Our target is signal peptidase I from Oceanibaculum pacificum, a member of the enzyme family that clips signal peptides from exported proteins. The binder is a 63-residue miniprotein whose contacts come from two helices and the loops beside them. Please keep in mind that every structure shown and every verdict on binding is computed; none has been measured in a laboratory.

The target sequence: MRVLGTSLEPRIHNGATVDALIGEDCAFRTTKGNILLFVSGAQSIPLAKVVAAEPGDRWSVGADGGIIVNDEPLRNSAGAPYRLTADRSALLRLYQTEYAGVIPEGTYLLMGERPDGSLDSSQLGLVHRKDVIGKIERVHE
The starting design, our first reference: PPFTRAELEQMLRAVENLRRDADRFPDNPAQREQIKRRSDELYERIRARLDALDASEDGGGQQ

Modelled complex:
Amino acid sequence: MRVLGTSLEPRIHNGATVDALIGEDCAFRTTKGNILLFVSGAQSIPLAKVVAAEPGDRWSVGADGGIIVNDEPLRNSAGAPYRLTADRSALLRLYQTEYAGVIPEGTYLLMGERPDGSLDSSQLGLVHRKDVIGKIERVHE
Amino acid sequence: PPFTRAELEQMLRAVENLRRDADRFPDNPAQREQIKRRSDELYERIRARLDALDASEDGGGQQ
């Protein structure tokens, strides 16, 4: 198994690199705002998305495509609220209703940065813990 | 409150549209298959809810 370590050294780099926690430890250190690595199928390329809601959080998706988590409007990294398309809102409302407005145990709402939706939970549904393969600890250059 | 038939039908259409949308992202075949597999799973879950609604209506629903 390949594991990405952490580095304290300054870096000179042609592109960005990350230190990621891989495997069993990522679940114990996940909080909202962390970036998780996950797959959605056996040979899939991993995706990296932000934890917008975690197990036990209350959440809802409104008719305007906005997302509320624990009574607060969900915002991307730029501070903009989400305005999901109708199709993406309908998908997430299925999950919201199926689980009575609470993120179920072992799942996450993972979101990208686009206000109208990314290749994230608004496309793929809630992401199960079994599909999480790591967590980004540090972004270098 | 539970979803209406109209809402469930809208959700089926949304899932089908999102499945088709996967073909608009040509850069990653593995992600495309991942989206399609998830969409098929969601389709079945919505269909199960429609079946349950049909059973409720056949049983003489509440007022």
């Amino acid at each position: 198994m390949r594991v990405l370590g952490t580095s304290l050294e300054p870096r000179i780099h042609n592109g960005a690199t990350v230190d990621a926690l891989i495997g069993e430890d990522c679940a114990f250190r996940t909080t909202k705002g962390n970036i998780l690595l996950f797959v959605s199928g056996a040979q899939s390329i991993p995706l990296a998305k932000v934890v917008a809601a975690e197990p036990g959080d209350r959440w809802s998706v409104g008719a305007d495509g906005g997302i509320i988590v624990n009574d607060e409007p969900l915002r991307n990294s730029a501070g903009a609220p989400y305005r999901l398309t109708a199709d993406r809102s309908a998908l997430l409302r299925l999950y919201q209703t199926e689980y009575a407005g609470v993120i179920p145990e072992g799942t996450y709402l993972l979101m990208g940065e686009r206000p109208d939706g990314s290749l994230d939970s608004s496309q793929l549904g809630l992401v199960h813990r079994k599909d999480v393969i790591g967590k980004i600890e540090r972004v270098h250059e | 409150p539970p979803f209406t038939r109209a809402e469930l039908e809208q959700m089926l259409r949304a899932v089908e549209n999102l499945r088709r949308d996967a073909d608009r992202f040509p850069d990653n075949p593995a992600q495309r298959e991942q989206i399609k597999r998830r969409s098929d799973e969601l389709y079945e879950r919505i269909r199960a809810r429609l079946d349950a609604l049909d059973a409720s209506e056949d049983g003489g629903g509440q007022q």

Here is how the starting design sits. In the binder's first loop, F3 rests on the target's L94 and T97. Along binder helix 1, M11 meets R93 and L94, A14 lies against D87, N17 hydrogen-bonds to D87, and L18 packs among D87, R88, L91 and Q123. Binder helix 2 starts near the target's L47 and S40, passes L124, where R38 hydrogen-bonds to the backbone of L124 and L126, and ends at Y95 and E98, where R45 and R49 lie. The target therefore offers an apolar strip, L91, L94 and L124, edged by the acids D87 and E98.

## Trial 1: L18M, Q34E, I35Y

Three substitutions go in together. In the reference, L18 packs on the target's D87, R88, L91 and Q123, and its backbone hydrogen-bonds to Q123. Q34 lies on S40 and hydrogen-bonds to S44. I35 packs on Q123 and L124.

The set is predicted to be deleterious, and the reference stays. The model cannot place the new side chains reliably, so there are no new contacts to read. Tyrosine is bulkier than isoleucine and may crowd the space beside L124, but the three changes are not separated.

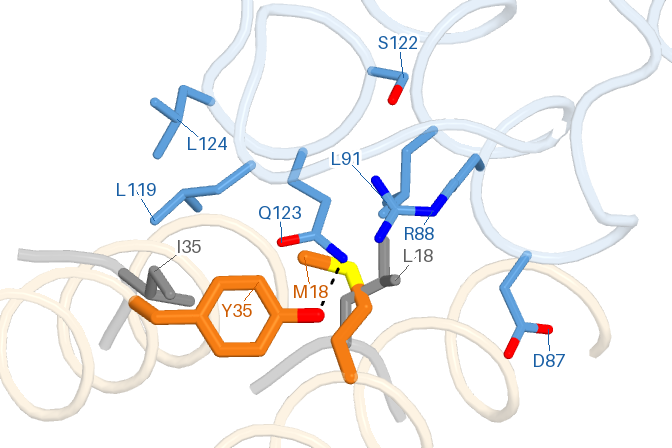
Close-up of L18M and I35Y near the target's D87, L91, Q123 and L124, with old side chains in gray, new ones in orange and target residues in blue. Dashes in these pictures mark polar contacts in a single prediction; the description keeps to bonds found in a majority of the models.

## Trial 2: L18I, L42A, R45Y

L18 has the contacts just described. Further along, L42 packs on the target's L91 and Y95, while R45 hydrogen-bonds to Y95 and forms a salt bridge with E98.

The modelled interaction gets weaker, and we keep the reference. Again no dependable placement emerges. One plausible factor is charge: tyrosine cannot replace arginine's positive charge opposite E98. The other two substitutions may matter as much.

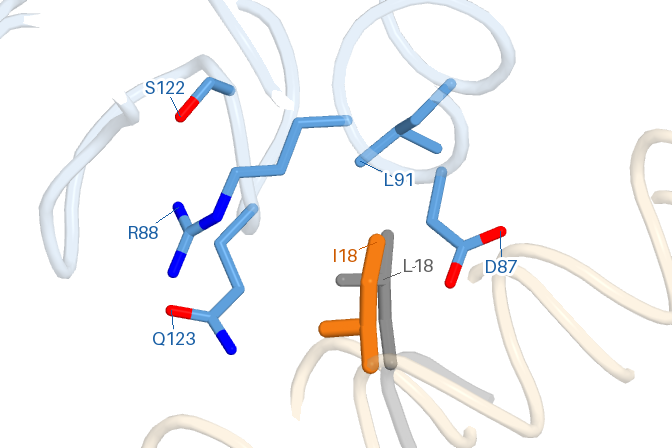
Close-up of L18I beside the target's D87, R88, L91, S122 and Q123.

## Trial 3: Q31M, Q34R, R49K

All three residues are on binder helix 2. Q31 packs on the target's L47, Q34 touches S40 and hydrogen-bonds to S44, and R49 lies against E98.

This combination is predicted to be deleterious, so it is not carried forward. The variant's pose is too uncertain to show what replaces the old contacts. Lysine keeps the positive charge near E98, so loss of charge there is no explanation, and the contacts offer no other.

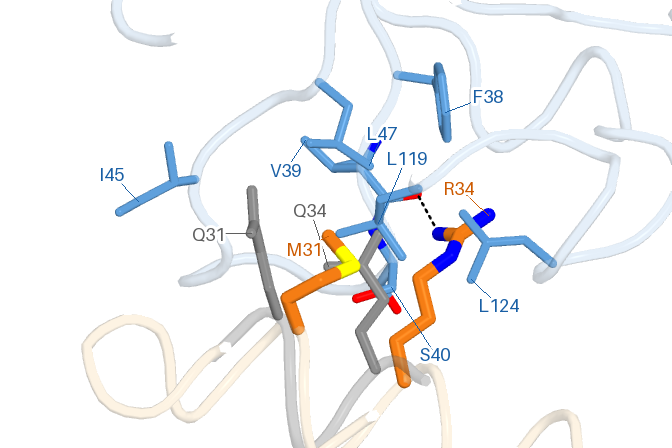
Close-up of Q31M and Q34R near the target's F38, V39, S40, I45 and L47.

## Trial 4: E7K, L18A, R37Q

Two of these residues do little in the reference: E7 has no lasting contact with the target, and R37 only grazes S40 and G41. L18 is the one with a full set of neighbors, D87, R88, L91 and Q123.

The reference survives, because the modelled interaction becomes weaker. No trustworthy pose is available for the variant. Alanine offers less apolar surface than leucine, which may contribute, although this trial cannot single it out.

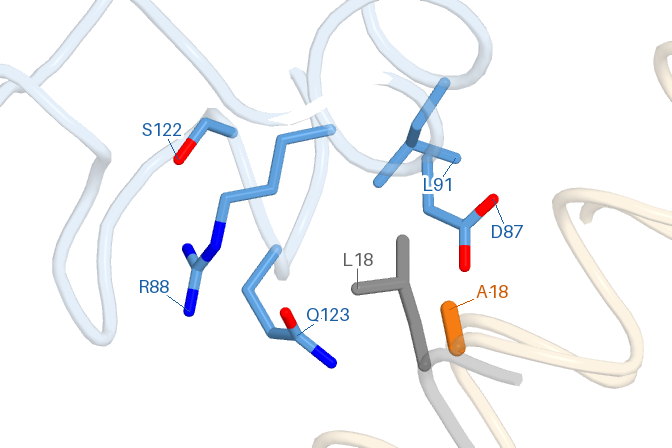
Close-up of L18A beside the target's D87, R88, L91, S122 and Q123.

## Trial 5: L18G

Now L18 changes alone. The leucine still packs on the target's D87, R88, L91 and Q123, with its backbone hydrogen-bonded to Q123.

On its own, L18G is predicted to be deleterious, and the reference is unchanged. The new pose is unreliable, but glycine has no side chain, so the likely cost is the leucine's packing. This result belongs to this particular background.

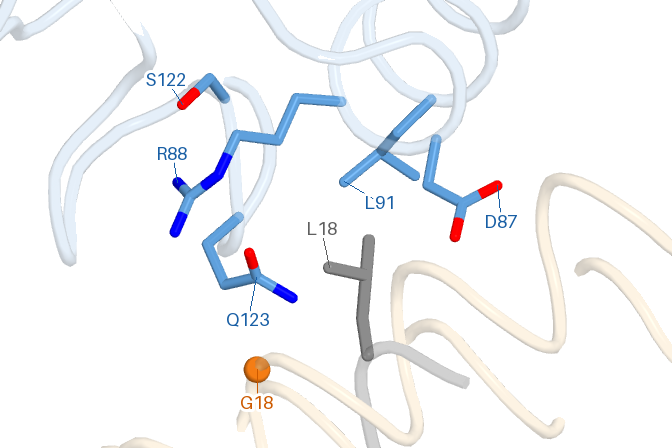
Close-up of L18G beside the target's D87, R88, L91, S122 and Q123.

## Trial 6: M11A

M11 sits on binder helix 1, against the target's R93 and L94. The substitution trims it to alanine.

This one is predicted to be strongly beneficial, and M11A becomes the new reference. A11 still packs on L94 but gives up R93. Elsewhere, F3 gains E98, Q10 gains A90 and A30 gains I45. A smaller side chain may let neighboring residues settle better against the target.

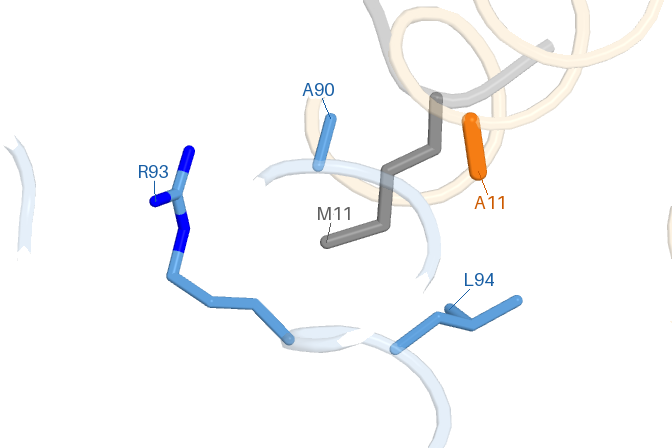
Close-up of M11A beside the target's A90, R93 and L94.

## Trial 7: N28D

N28 is in the loop between the binder's helices, where it just brushes the target's I45. Aspartate is similar in size but carries a negative charge.

The change is predicted to be deleterious, and the M11A design remains the reference. D28 keeps no steady contact, and A30 also loses its packing on I45. The added charge may suit this spot poorly, since I45 is apolar.

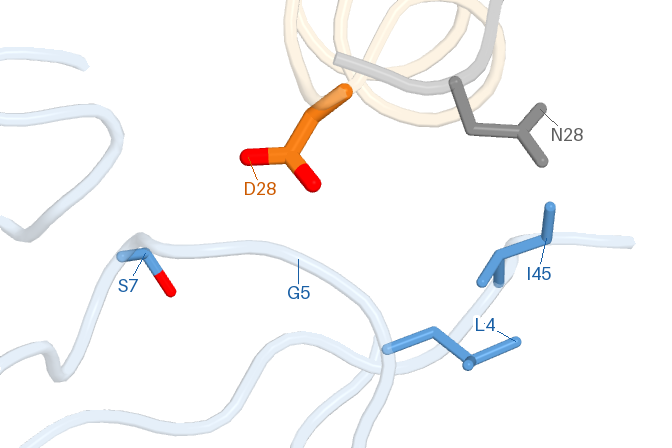
Close-up of N28D near the target's L4, G5, S7 and I45.

## Trial 8: R19F

R19, on binder helix 1, makes only a light contact with the target's Q123. Here a charged side chain gives way to an aromatic one.

The modelled interaction gets much weaker, and the reference holds. F19 still only skims Q123. The differences lie elsewhere: R37 gains a hydrogen bond to the backbone of S40, but F25 loses L119, I35 loses Q123, and Q34 loses its hydrogen bond to the backbone of I45. The contacts at position 19 itself do not explain the size of the drop.

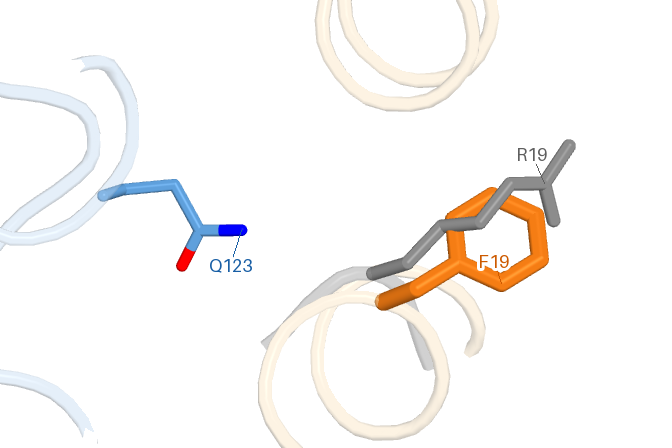
Close-up of R19F beside the target's Q123.

## Trial 9: Q10L

Q10 packs on the target's A90 in the current reference. Leucine is similar in size but has no polar group.

The prediction is strongly deleterious, so Q10 stays. The model finds no reliable seat for L10. Position 10 may favor a polar side chain, even though A90 itself is apolar.

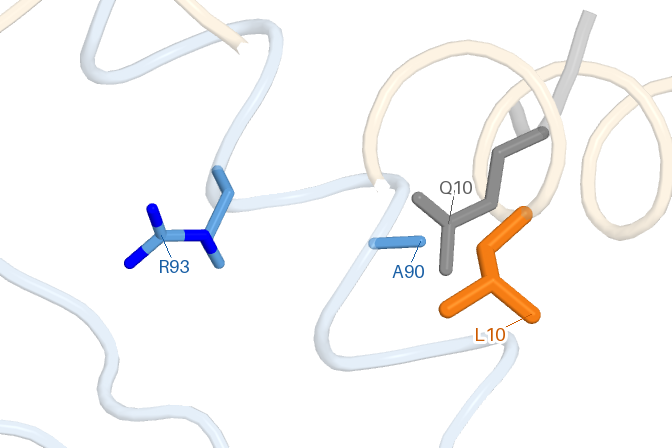
Close-up of Q10L near the target's A90 and R93.

## Trial 10: V15I, Q31L, R45I

V15 lightly touches the target's L91. Q31 packs on I45 and L47. R45, in this reference, only skims Y95 and E98.

Together these substitutions are predicted to be strongly deleterious, and none is kept. The variant has no reliable pose. As with R45Y earlier, R45I removes a positive charge near E98, which may hurt, but the trial does not isolate it.

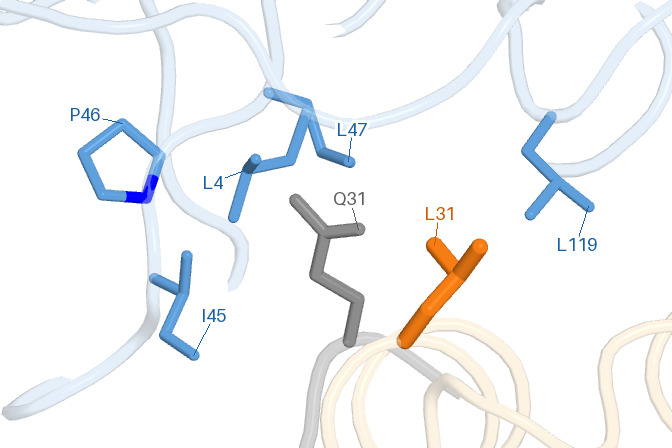
Close-up of Q31L, with the variant laid onto the earlier design's pose, near the target's L4, I45, P46, L47 and L119.

## Trial 11: Q34Y, R49Y

Two tyrosines enter binder helix 2. Q34 packs on the target's S44 and hydrogen-bonds to the backbone of I45. R49 forms a salt bridge with E98.

The pair is predicted to be beneficial, and both substitutions join the reference. The pose shifts. Y34 now packs on F38, V39, L124 and D131, while Y49 hydrogen-bonds to E98. Q10 adds A86 and D87, and A11 adds A90; in exchange, F3 loses E98 and N17 loses D87. Tyrosine's aromatic ring probably suits the apolar group around F38 and V39. The two changes share the credit.

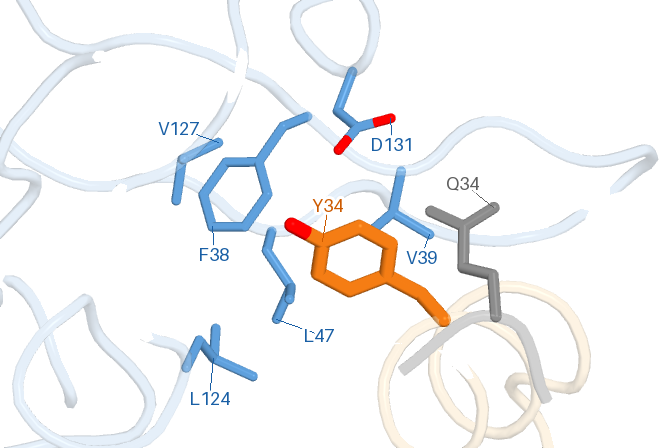
Close-up of Q34Y, with the old binder laid onto the new pose, among the target's F38, V39, L47, L124 and D131.

## Trial 12: L18G, P26I, G59A

L18G returns, now in a changed background where L18 packs on the target's Q123 and L124. It comes with P26I in the loop and G59A near the binder's end, at two positions without steady target contacts.

This time the prediction is beneficial, and all three substitutions are carried forward. G18 merely grazes L119 and Q123, I26 packs on L119, and A59 still touches nothing. L8 gains L94, A11 gains L91 and R13 gains D87, while Q10 loses A86, N28 loses a hydrogen bond to the backbone of I45, and Y34 loses L124. The apolar I26 meeting the apolar L119 is a likely help, but no variant isolates it.

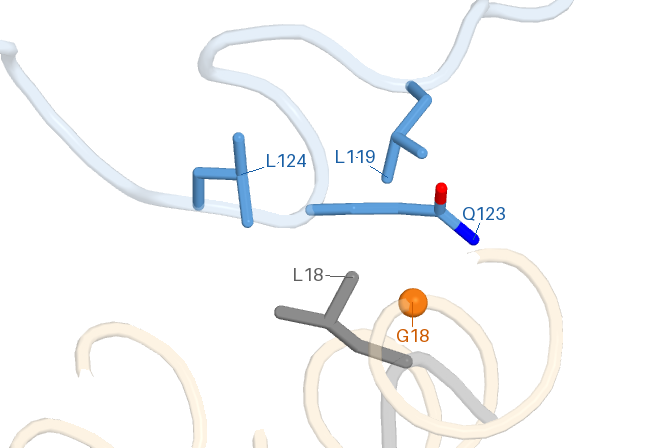
Close-up of L18G near the target's L119, Q123 and L124.

## Trial 13: A14N, I35Y

A14 packs on the target's D87, R88 and L91. I35 sits among L47, L119 and L124.

The pair is predicted to be strongly deleterious, and the reference does not move. Neither new side chain can be placed with confidence. I35Y also appears in trial 1, with the same direction of result; a bulkier, more polar side chain may fit poorly among those leucines. A14N could be equally to blame.

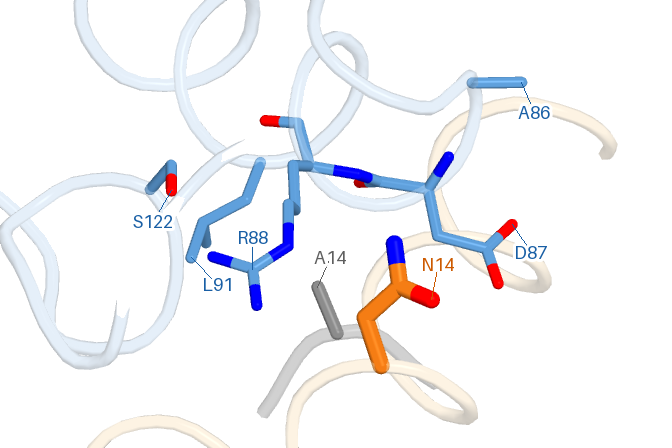
Close-up of A14N, with the variant laid onto the earlier design's pose, near the target's A86, D87, R88 and L91.

## Trial 14: Q10R

Position 10 comes up again. Q10 packs on the target's D87 and A90, and arginine is longer and positively charged.

The substitution is predicted to be neutral, and the reference keeps Q10. R10 holds both contacts and adds A86. Unlike leucine, arginine is polar, which may be why it is tolerated here.

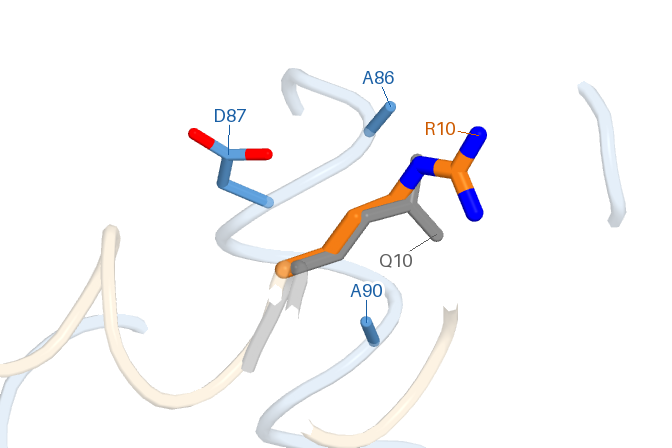
Close-up of Q10R beside the target's A86, D87 and A90.

## Trial 15: L8P, R13M, I46E

L8 and I46 both pack on the target's L94, one from each binder helix. R13 packs on D87 and forms a salt bridge with it.

The combined change is predicted to be strongly deleterious, so all three original residues stay. No dependable pose comes out. I46E would put a negative charge against an apolar leucine, a probable part of the problem, though the other two changes are not ruled out.

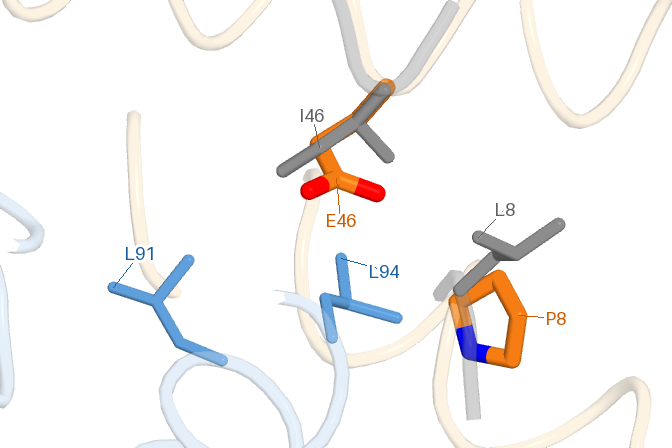
Close-up of L8P and I46E, with the variant laid onto the earlier design's pose, near the target's L91 and L94.

## Trial 16: A30G

A30, at the start of binder helix 2, comes close to the target's V39, S40 and G41 without firm packing.

The swap is predicted to be neutral, and A30 stays. G30 only grazes V39 and S44. Q31 gains a hydrogen bond to the backbone of P46, and Y34 gains L47, yet the overall prediction hardly moves. Both residues are small, which may be why the exchange matters little.

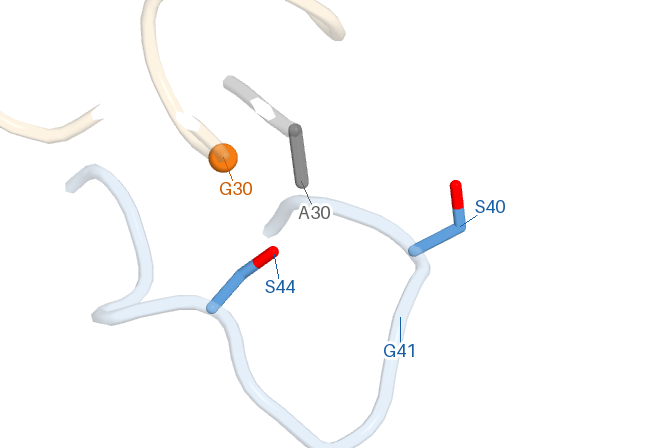
Close-up of A30G near the target's S40, G41 and S44.

## What this target wants

The best design is the reference set in trial 12, carrying M11A, L18G, P26I, Q34Y, R49Y and G59A. It is predicted to bind far better than the starting design.

The final sequence: PPFTRAELEQALRAVENGRRDADRFIDNPAQREYIKRRSDELYERIRAYLDALDASEDAGGQQ

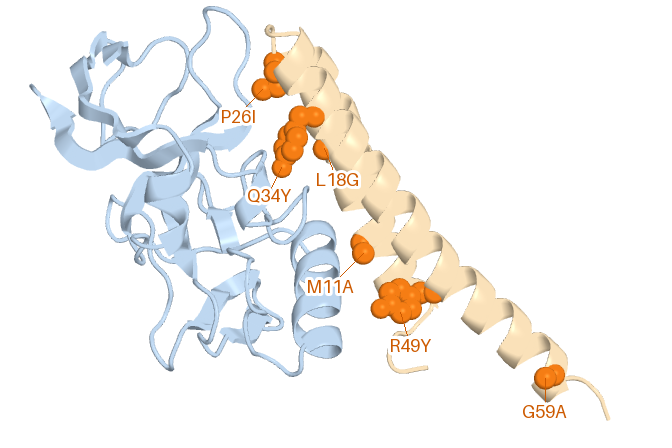
The whole final complex, with the target in pale blue, the binder in pale orange, and the side chains that differ from the start as orange spheres.

The predictions favor apolar binder residues along the target's L91, L94 and L124: F3, L8, I35, L42 and I46. They favor a small residue at position 11, the clearest lesson here because M11A is tested alone. A14 is small too, and its one replacement, asparagine, fails alongside I35Y.

At the edges, polarity and charge matter. R13 pairs with D87, R45 with E98, and R38 with D131, while Y49 hydrogen-bonds to E98. Position 10 accepts glutamine or arginine but not leucine. Y34 suits the patch of F38, V39 and D131, and I26 covers L119, though both arrive with other changes.

What to avoid, on these predictions, is N28D, R19F and Q10L, each unfavorable alone. Tyrosine at 35 and the loss of arginine at 45 also look risky, but only from combined trials. Position 18 carries a warning about context: glycine is unfavorable alone in the starting design, yet is part of a favorable set later. A substitution is best judged in the background where it will be used.